# Mutating a nanobody against a Streptomyces DUF2795 protein

The target is the DUF2795 domain-containing protein of Streptomyces sp. WMMB 322: MSMDVTRLEIARHLEPLFAHGGTADRDALLRAVSASRPEVAQVLGQLPVRQFTSLRQIWEYLPQVPIGL

The starting nanobody, numbered sequentially along its chain: QVQLQESGGGLVQAGDSLRLSCAASGRTPSNLPMGWFRQAPGKEREFVAASASRTYYADSVKGRFTISRNNAKNTVYLQMNSLKPEDTAVYYCVANDVSILFLLNPDNPDNYWGQGTQVTVSS

Folding the sequences together gives this model.
Amino acid sequence: MSMDVTRLEIARHLEPLFAHGGTADRDALLRAVSASRPEVAQVLGQLPVRQFTSLRQIWEYLPQVPIGL
Amino acid sequence: QVQLQESGGGLVQAGDSLRLSCAASGRTPSNLPMGWFRQAPGKEREFVAASASRTYYADSVKGRFTISRNNAKNTVYLQMNSLKPEDTAVYYCVANDVSILFLLNPDNPDNYWGQGTQVTVSS
């Protein structure tokens, strides 16, 4: 049984994309998790096609993803 | 987004108690990591206490301060007993909707902060 994907697991991959005021679209987010387990990409595939200007913005589209420890 | 509203600061005498409150609103996950930092004039922000799956305390407040929460109201409380003049500071509520680990780093850009509430302890 695969472990659940958490916000912490996602955030560790995505934080660099938003450093220093960076932005990213959904494709960039998917590339950033390309080496992670497939469940992470599956979760991020649910995001809308848009530009994201901060990591904070993704959580409103992923309310079911739990916080990490 | 998460919004934080602090209350309960004030002016007290050394040895007195105060209770701070911080209410979170907006879209929050279950058991939102929340806590308190403080900043005295001319000093950097200093961790005080946090509540997530566990509670965490700075050494300087252990035994005197207690953090607690009411999850139904998305509110945390900081009970401050045996206050000392050294506790004088602006107390800031902090929350992070990813992890307690991020909350504990005050420079993390995804931390949410309240406006601060002044606590002044006179000798």

Every structure and binding effect described here is predicted by computation, not measured.

1. The first variant combines P29F, F102L and N108S in the nanobody, and predicted binding is weaker. In the starting design, P29 in the CDR1 loop rests against the target's R7 and I67. In CDR3, F102 lies against the target's L8, A11 and E15, while N108 just grazes E15. The model cannot place the variant reliably, and no one mutation can be blamed. The starting design remains the current lead.

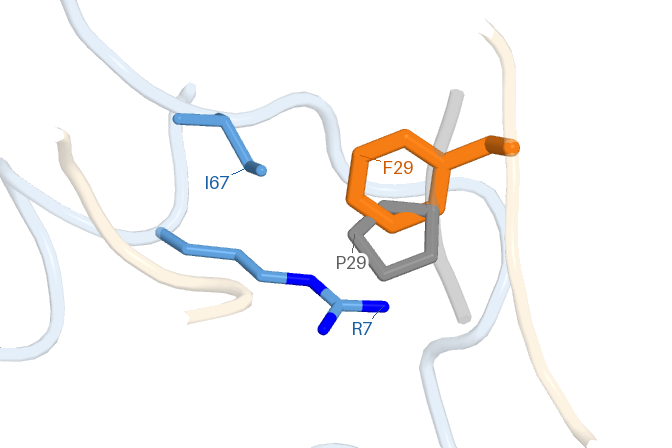
P29F beside target R7 and I67, with the old side chain in gray, the new one in orange and target residues in blue. Here and below, any dashes link polar atoms that lie close in one sampled model; the description keeps to bonds found in a majority of the models.

2. With F102L alone, predicted affinity decreases. The phenylalanine ring covers the target's L8, A11 and E15, which line one face of a helix. Leucine is also hydrophobic, but it is shorter and has no flat ring. This variant has no dependable structure, so we can only infer that the patch needs shape and reach as well as hydrophobicity.

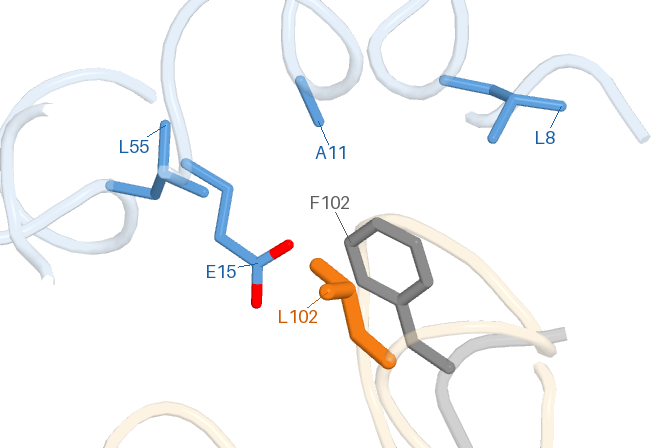
F102L with the target's L8, A11, E15 and L55.

3. Next come L101Y, F102L and N111L, and computed binding goes down. In the current lead, L101 only brushes the target's L8, R12 and L69, and N111 has a backbone hydrogen bond with target R56. The new contacts are uncertain. Since F102L is unfavorable by itself, we learn little about its two companions.

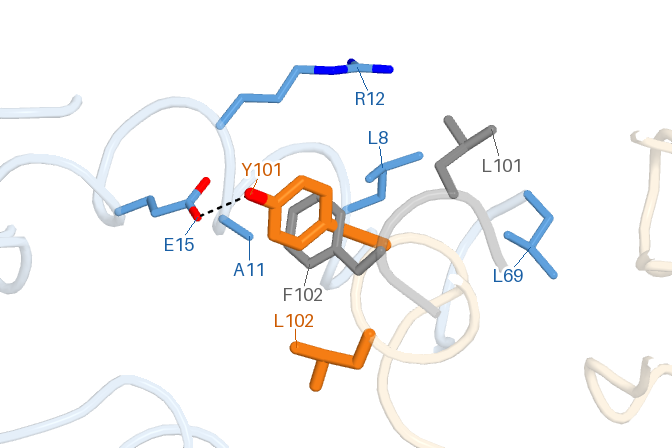
L101Y and F102L near target L8, A11, R12, E15 and L69.

4. A variant with P29N, F102S and N111L is less likely to bind, by the model. Small polar side chains replace the nonpolar rings of P29 and F102, and the amide of N111 disappears from beside target R56. Lost packing is a plausible cause, though there is no trustworthy complex in which to check it.

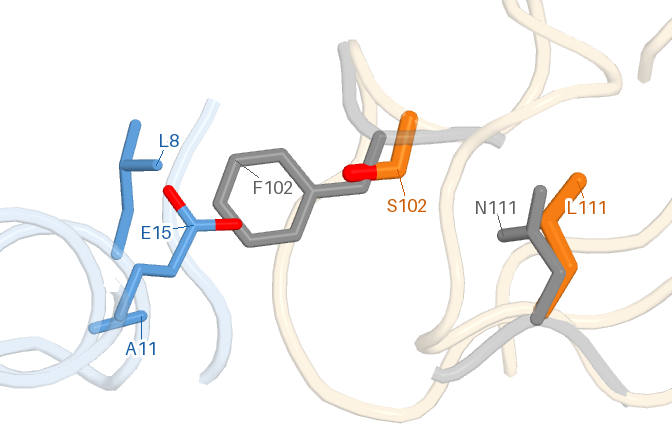
F102S and N111L laid onto the earlier design's pose, with target L8, A11 and E15.

5. When R27I, F102W and D110T are made together, predicted binding is reduced. R27 in CDR1 sits against the target's E60, and D110 in CDR3 against its R56, so the variant removes charges from beside oppositely charged partners. Tryptophan keeps position 102 aromatic but adds bulk. The model settles on no clear arrangement, and these effects cannot be separated.

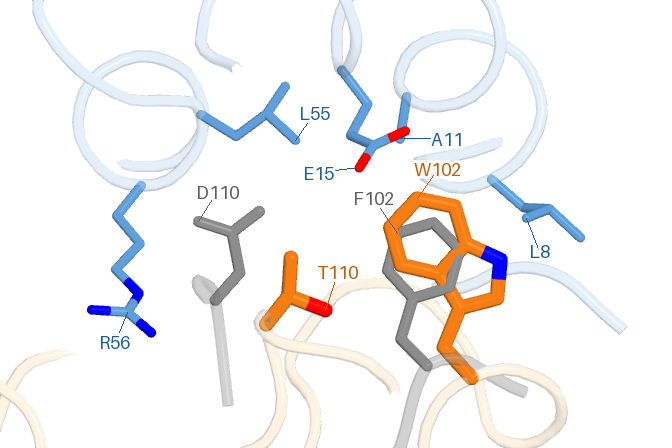
F102W and D110T with target L8, A11, E15, L55 and R56.

6. With F102Y, predicted binding is stronger. The ring still covers the target's L8, A11 and E15, and the residue now hydrogen-bonds to E15. That probably explains the gain, since tyrosine keeps the shape of phenylalanine while offering a hydroxyl to the carboxylate. Elsewhere, the nanobody's D97 loses its salt bridge with target R7 and comes against W59, and its P109 loses a backbone hydrogen bond with target R56. This variant becomes the current lead.

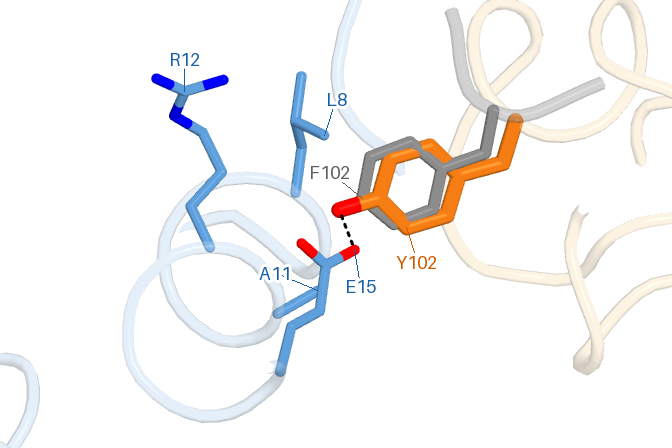
F102Y alongside target L8, A11, R12 and E15.

7. D97G and S99G follow, and predicted affinity decreases sharply. D97 has a backbone hydrogen bond with the target's R7 and touches W59, while S99 lies against target L8. Glycines remove both side chains and may leave CDR3 too flexible to hold its shape, although the variant cannot be placed well enough to tell.

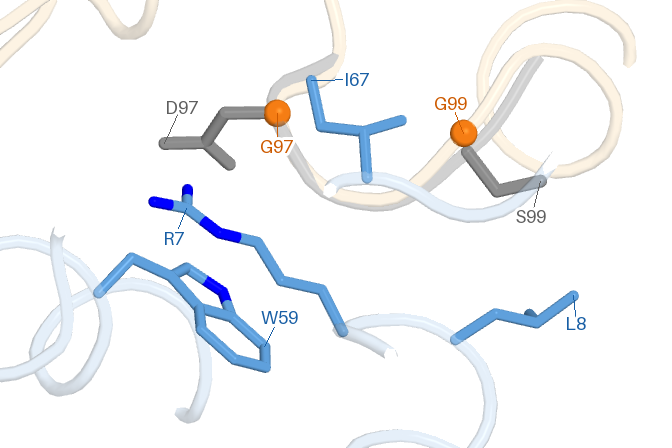
D97G and S99G overlaid on the earlier design's pose, with target R7, L8, W59 and I67.

8. With D110F, computed binding goes down. The aspartate lies against target R56 and shares a backbone hydrogen bond with it. Phenylalanine touches both L55 and R56 but lacks that bond. The nanobody's P109 regains its bond with R56, and its D97 slips off target W59. Wider nonpolar contact apparently does not make up for losing an acidic partner for the arginine.

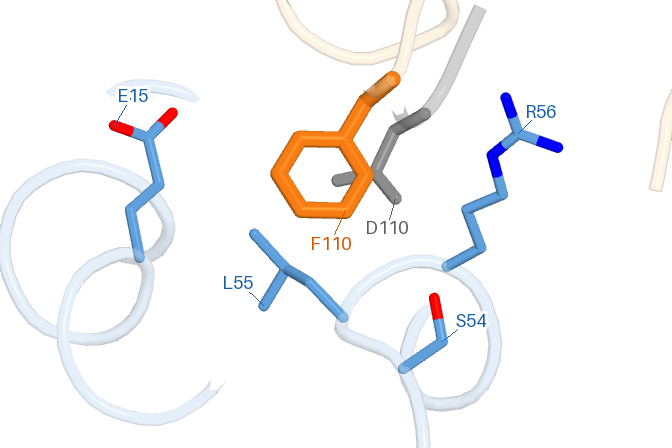
D110F among target E15, S54, L55 and R56.

9. The next mutation is Y102V, and predicted binding is much weaker. No reliable complex emerges, but a short, branched valine is unlikely to span the target's L8, A11 and E15, and its side chain cannot hydrogen-bond to E15. Like the leucine result, this suggests that a smaller aliphatic group cannot stand in for the ring.

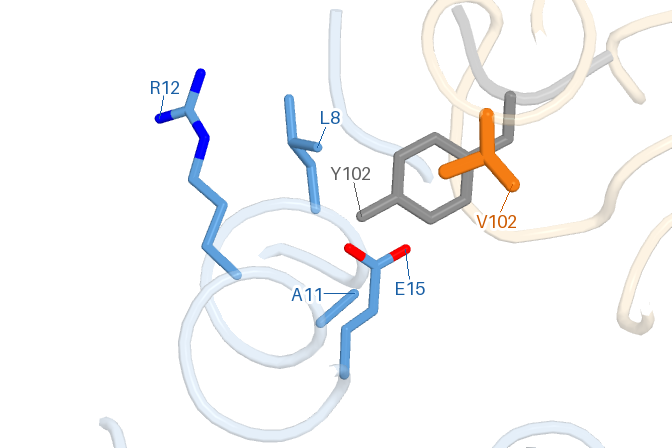
Y102V alongside target L8, A11, R12 and E15.

10. R27G leaves predicted binding essentially unchanged. Arginine rests against the target's E60, whereas glycine makes no lasting contact. Despite the opposite charges, that pairing seems to contribute little, perhaps because water competes for both partners. The current lead keeps R27.

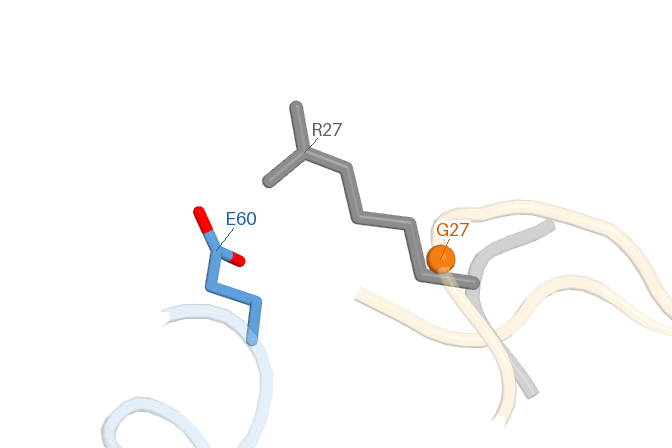
R27G beside the target's E60.

11. With D110H, predicted binding is greatly reduced. Histidine is bulkier than aspartate and offers no negative charge to target R56. Its own contacts are unknown, because the model finds no convincing placement. Together with D110F, it points to a preference for a small acidic residue here, though size and charge are not tested separately.

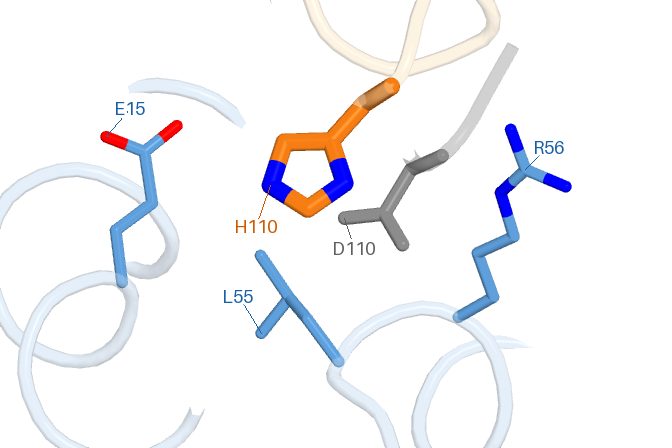
D110H near target E15, L55 and R56.

12. A variant carrying P29A and Y112L is far less likely to bind, by the model. Alanine offers less surface than proline to the target's R7 and I67. At the end of CDR3, leucine replaces a ring that lies against target R56, and aromatic rings generally suit arginine's flat, charged tip. Either loss could matter, and the variant's geometry is too uncertain to decide.

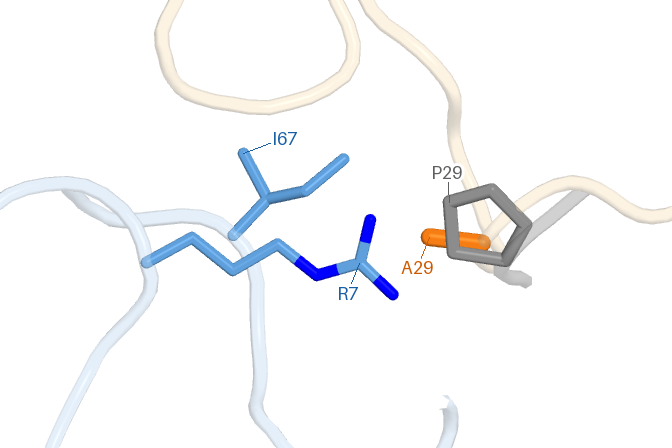
P29A with the target's R7 and I67.

13. For R27S with Y112R, computed binding goes down steeply. There is no dependable structure, but the variant swaps the ring beside target R56 for a positive charge that could repel it. Because R27G is tolerated, suspicion falls mainly on Y112R, although this variant does not isolate it.

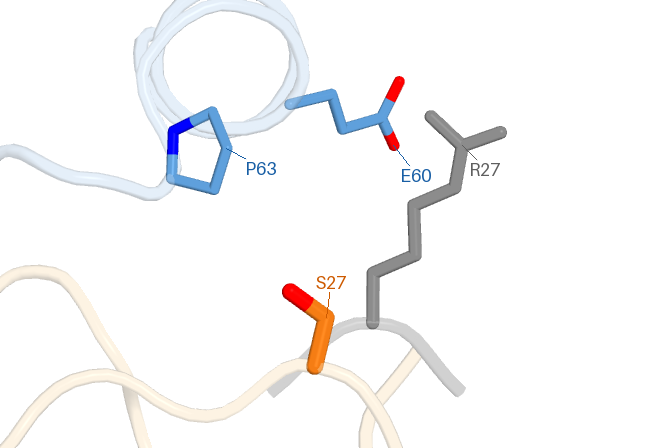
R27S near target E60 and P63.

14. With R27Y, P29F and D97Y together, predicted affinity increases. Y27 keeps the contact with target E60, adds one with W59 and hydrogen-bonds to R7. F29 lies against R7 and I67, as proline does, and Y97 retains the backbone bond with R7 and the contact with W59. The nanobody's Q1 gains a backbone hydrogen bond with target E60, while its S99 leaves target L8. The rings plausibly enclose R7 and W59 more fully, but none can take sole credit. All three pass into the current lead.

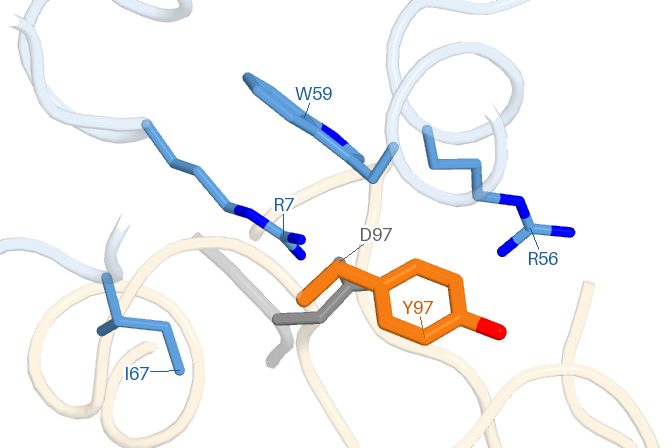
D97Y among target R7, R56, W59 and I67.

15. Y27T, N31F and Y112E come next, and predicted binding is far weaker. Threonine is probably too short to bridge the target's R7, W59 and E60, and phenylalanine adds bulk where N31 only skims target I67. Glutamate could in principle pair with target R56, but it replaces the ring there. Without a reliable complex, the share of each mutation stays open.

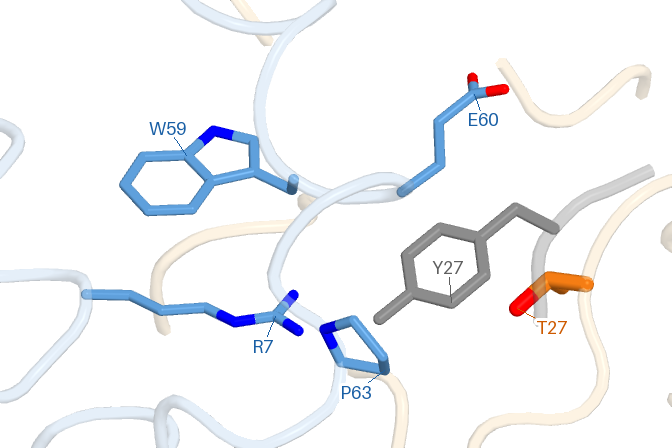
Y27T laid onto the earlier design's pose, with target R7, W59, E60 and P63.

16. With Y97F, predicted affinity decreases greatly. Phenylalanine keeps both the backbone hydrogen bond with target R7 and the packing against W59. The only contact lost is elsewhere, between the nanobody's Q1 and target E60. The tyrosine hydroxyl appears to matter, but the contacts at position 97 do not explain why.

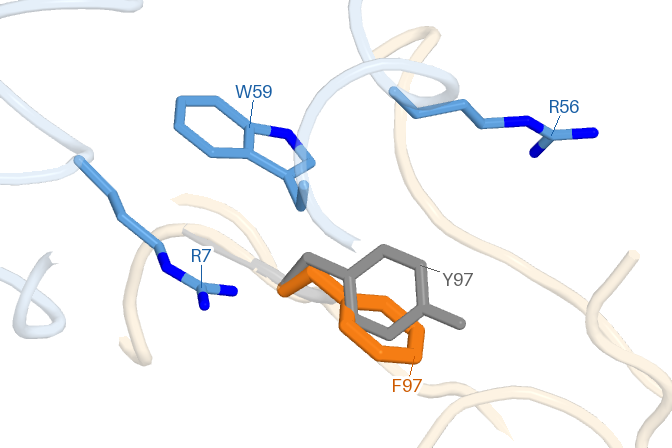
Y97F with target R7, R56 and W59.

17. When L104M is paired with Y112F, predicted binding is improved. Position 104 in CDR3 makes no persistent target contact before or after, and F112 lies against target R56 just as tyrosine does. The hydroxyl at 112 therefore seems dispensable, but the contacts reveal neither the reason for the gain nor which mutation supplies it. Both join the current lead.

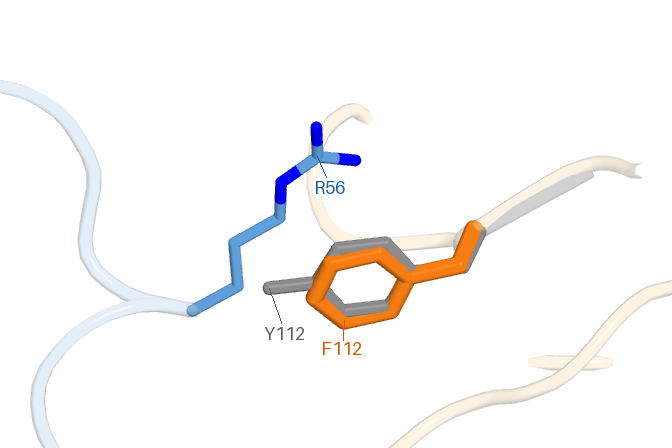
Y112F beside the target's R56.

18. With Y27P, computed binding goes down by a wide margin. Proline still touches target E60 but gives up the hydrogen bond to R7 and the packing on W59. The nanobody's Q1 stays hydrogen-bonded to E60, though no longer through the backbone. Tyrosine seems to do work here that the original arginine does not, and proline may also distort CDR1.

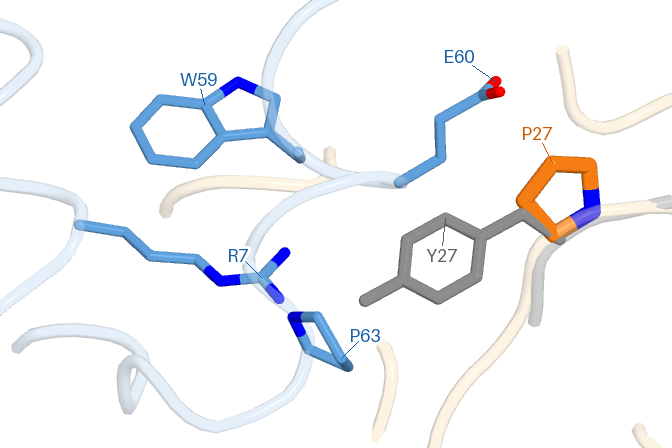
Y27P among target R7, W59, E60 and P63.

19. A variant with Y27F and F112V is much less likely to bind, by the model. F27 stays against the target's W59 and E60 but loses the hydrogen bond to R7. V112 still touches target R56, now without a ring. New contacts with R56 from the nanobody's Q1, Y97 and D110 do not compensate, and Q1 loses its bond with E60. The missing hydroxyl, the missing ring or both may be responsible.

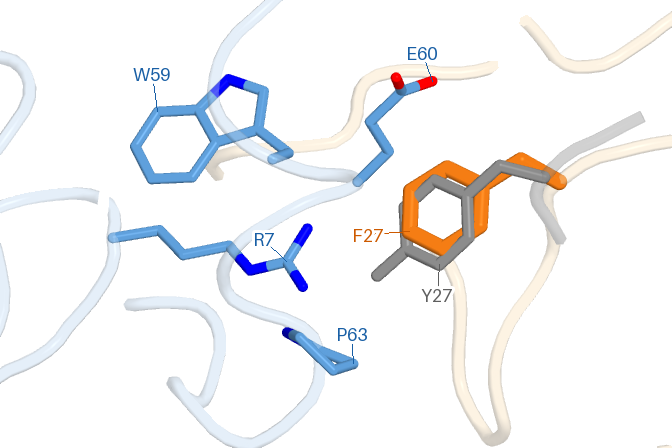
Y27F with target R7, W59, E60 and P63.

The best design overall is variant 17, which carries R27Y, P29F, D97Y, F102Y, L104M and Y112F. Its predicted binding is much stronger than that of the starting nanobody, and its interface is modelled with confidence.

Its sequence is: QVQLQESGGGLVQAGDSLRLSCAASGYTFSNLPMGWFRQAPGKEREFVAASASRTYYADSVKGRFTISRNNAKNTVYLQMNSLKPEDTAVYYCVANYVSILYLMNPDNPDNFWGQGTQVTVSS

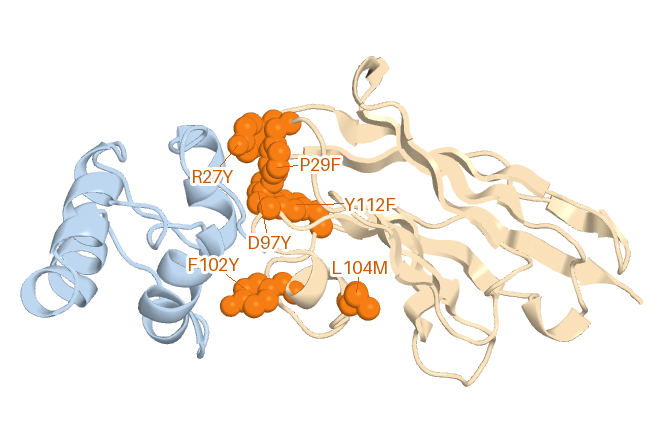
The whole final complex, with the target in pale blue, the nanobody in pale orange and side chains that differ from the start as orange spheres.

So what does this target want from a binder? The predictions favor aromatic rings on three patches, supported by hydrogen bonds. On the target helix bearing L8 and E15, they favor tyrosine at nanobody position 102, where it both packs and bonds to the glutamate. Around the target's R7, W59, E60 and I67, they favor Y27, F29 and Y97 as a group, with the unchanged Q1, P33 and V98 also in contact. At target R56, they favor a small acidic residue at 110 and a ring at 112, flanking the backbone hydrogen bond of N111.

The predictions argue against smaller aliphatic residues at 102, phenylalanine or histidine at 110, proline in place of Y27 and phenylalanine in place of Y97. On the less direct evidence of combined mutations, they also discourage glycines at 97 and 99 and nonaromatic residues at 112. Each tyrosine hydroxyl needs its own judgment: it is favored at 97 and 102, possibly useful at 27 and apparently unnecessary at 112.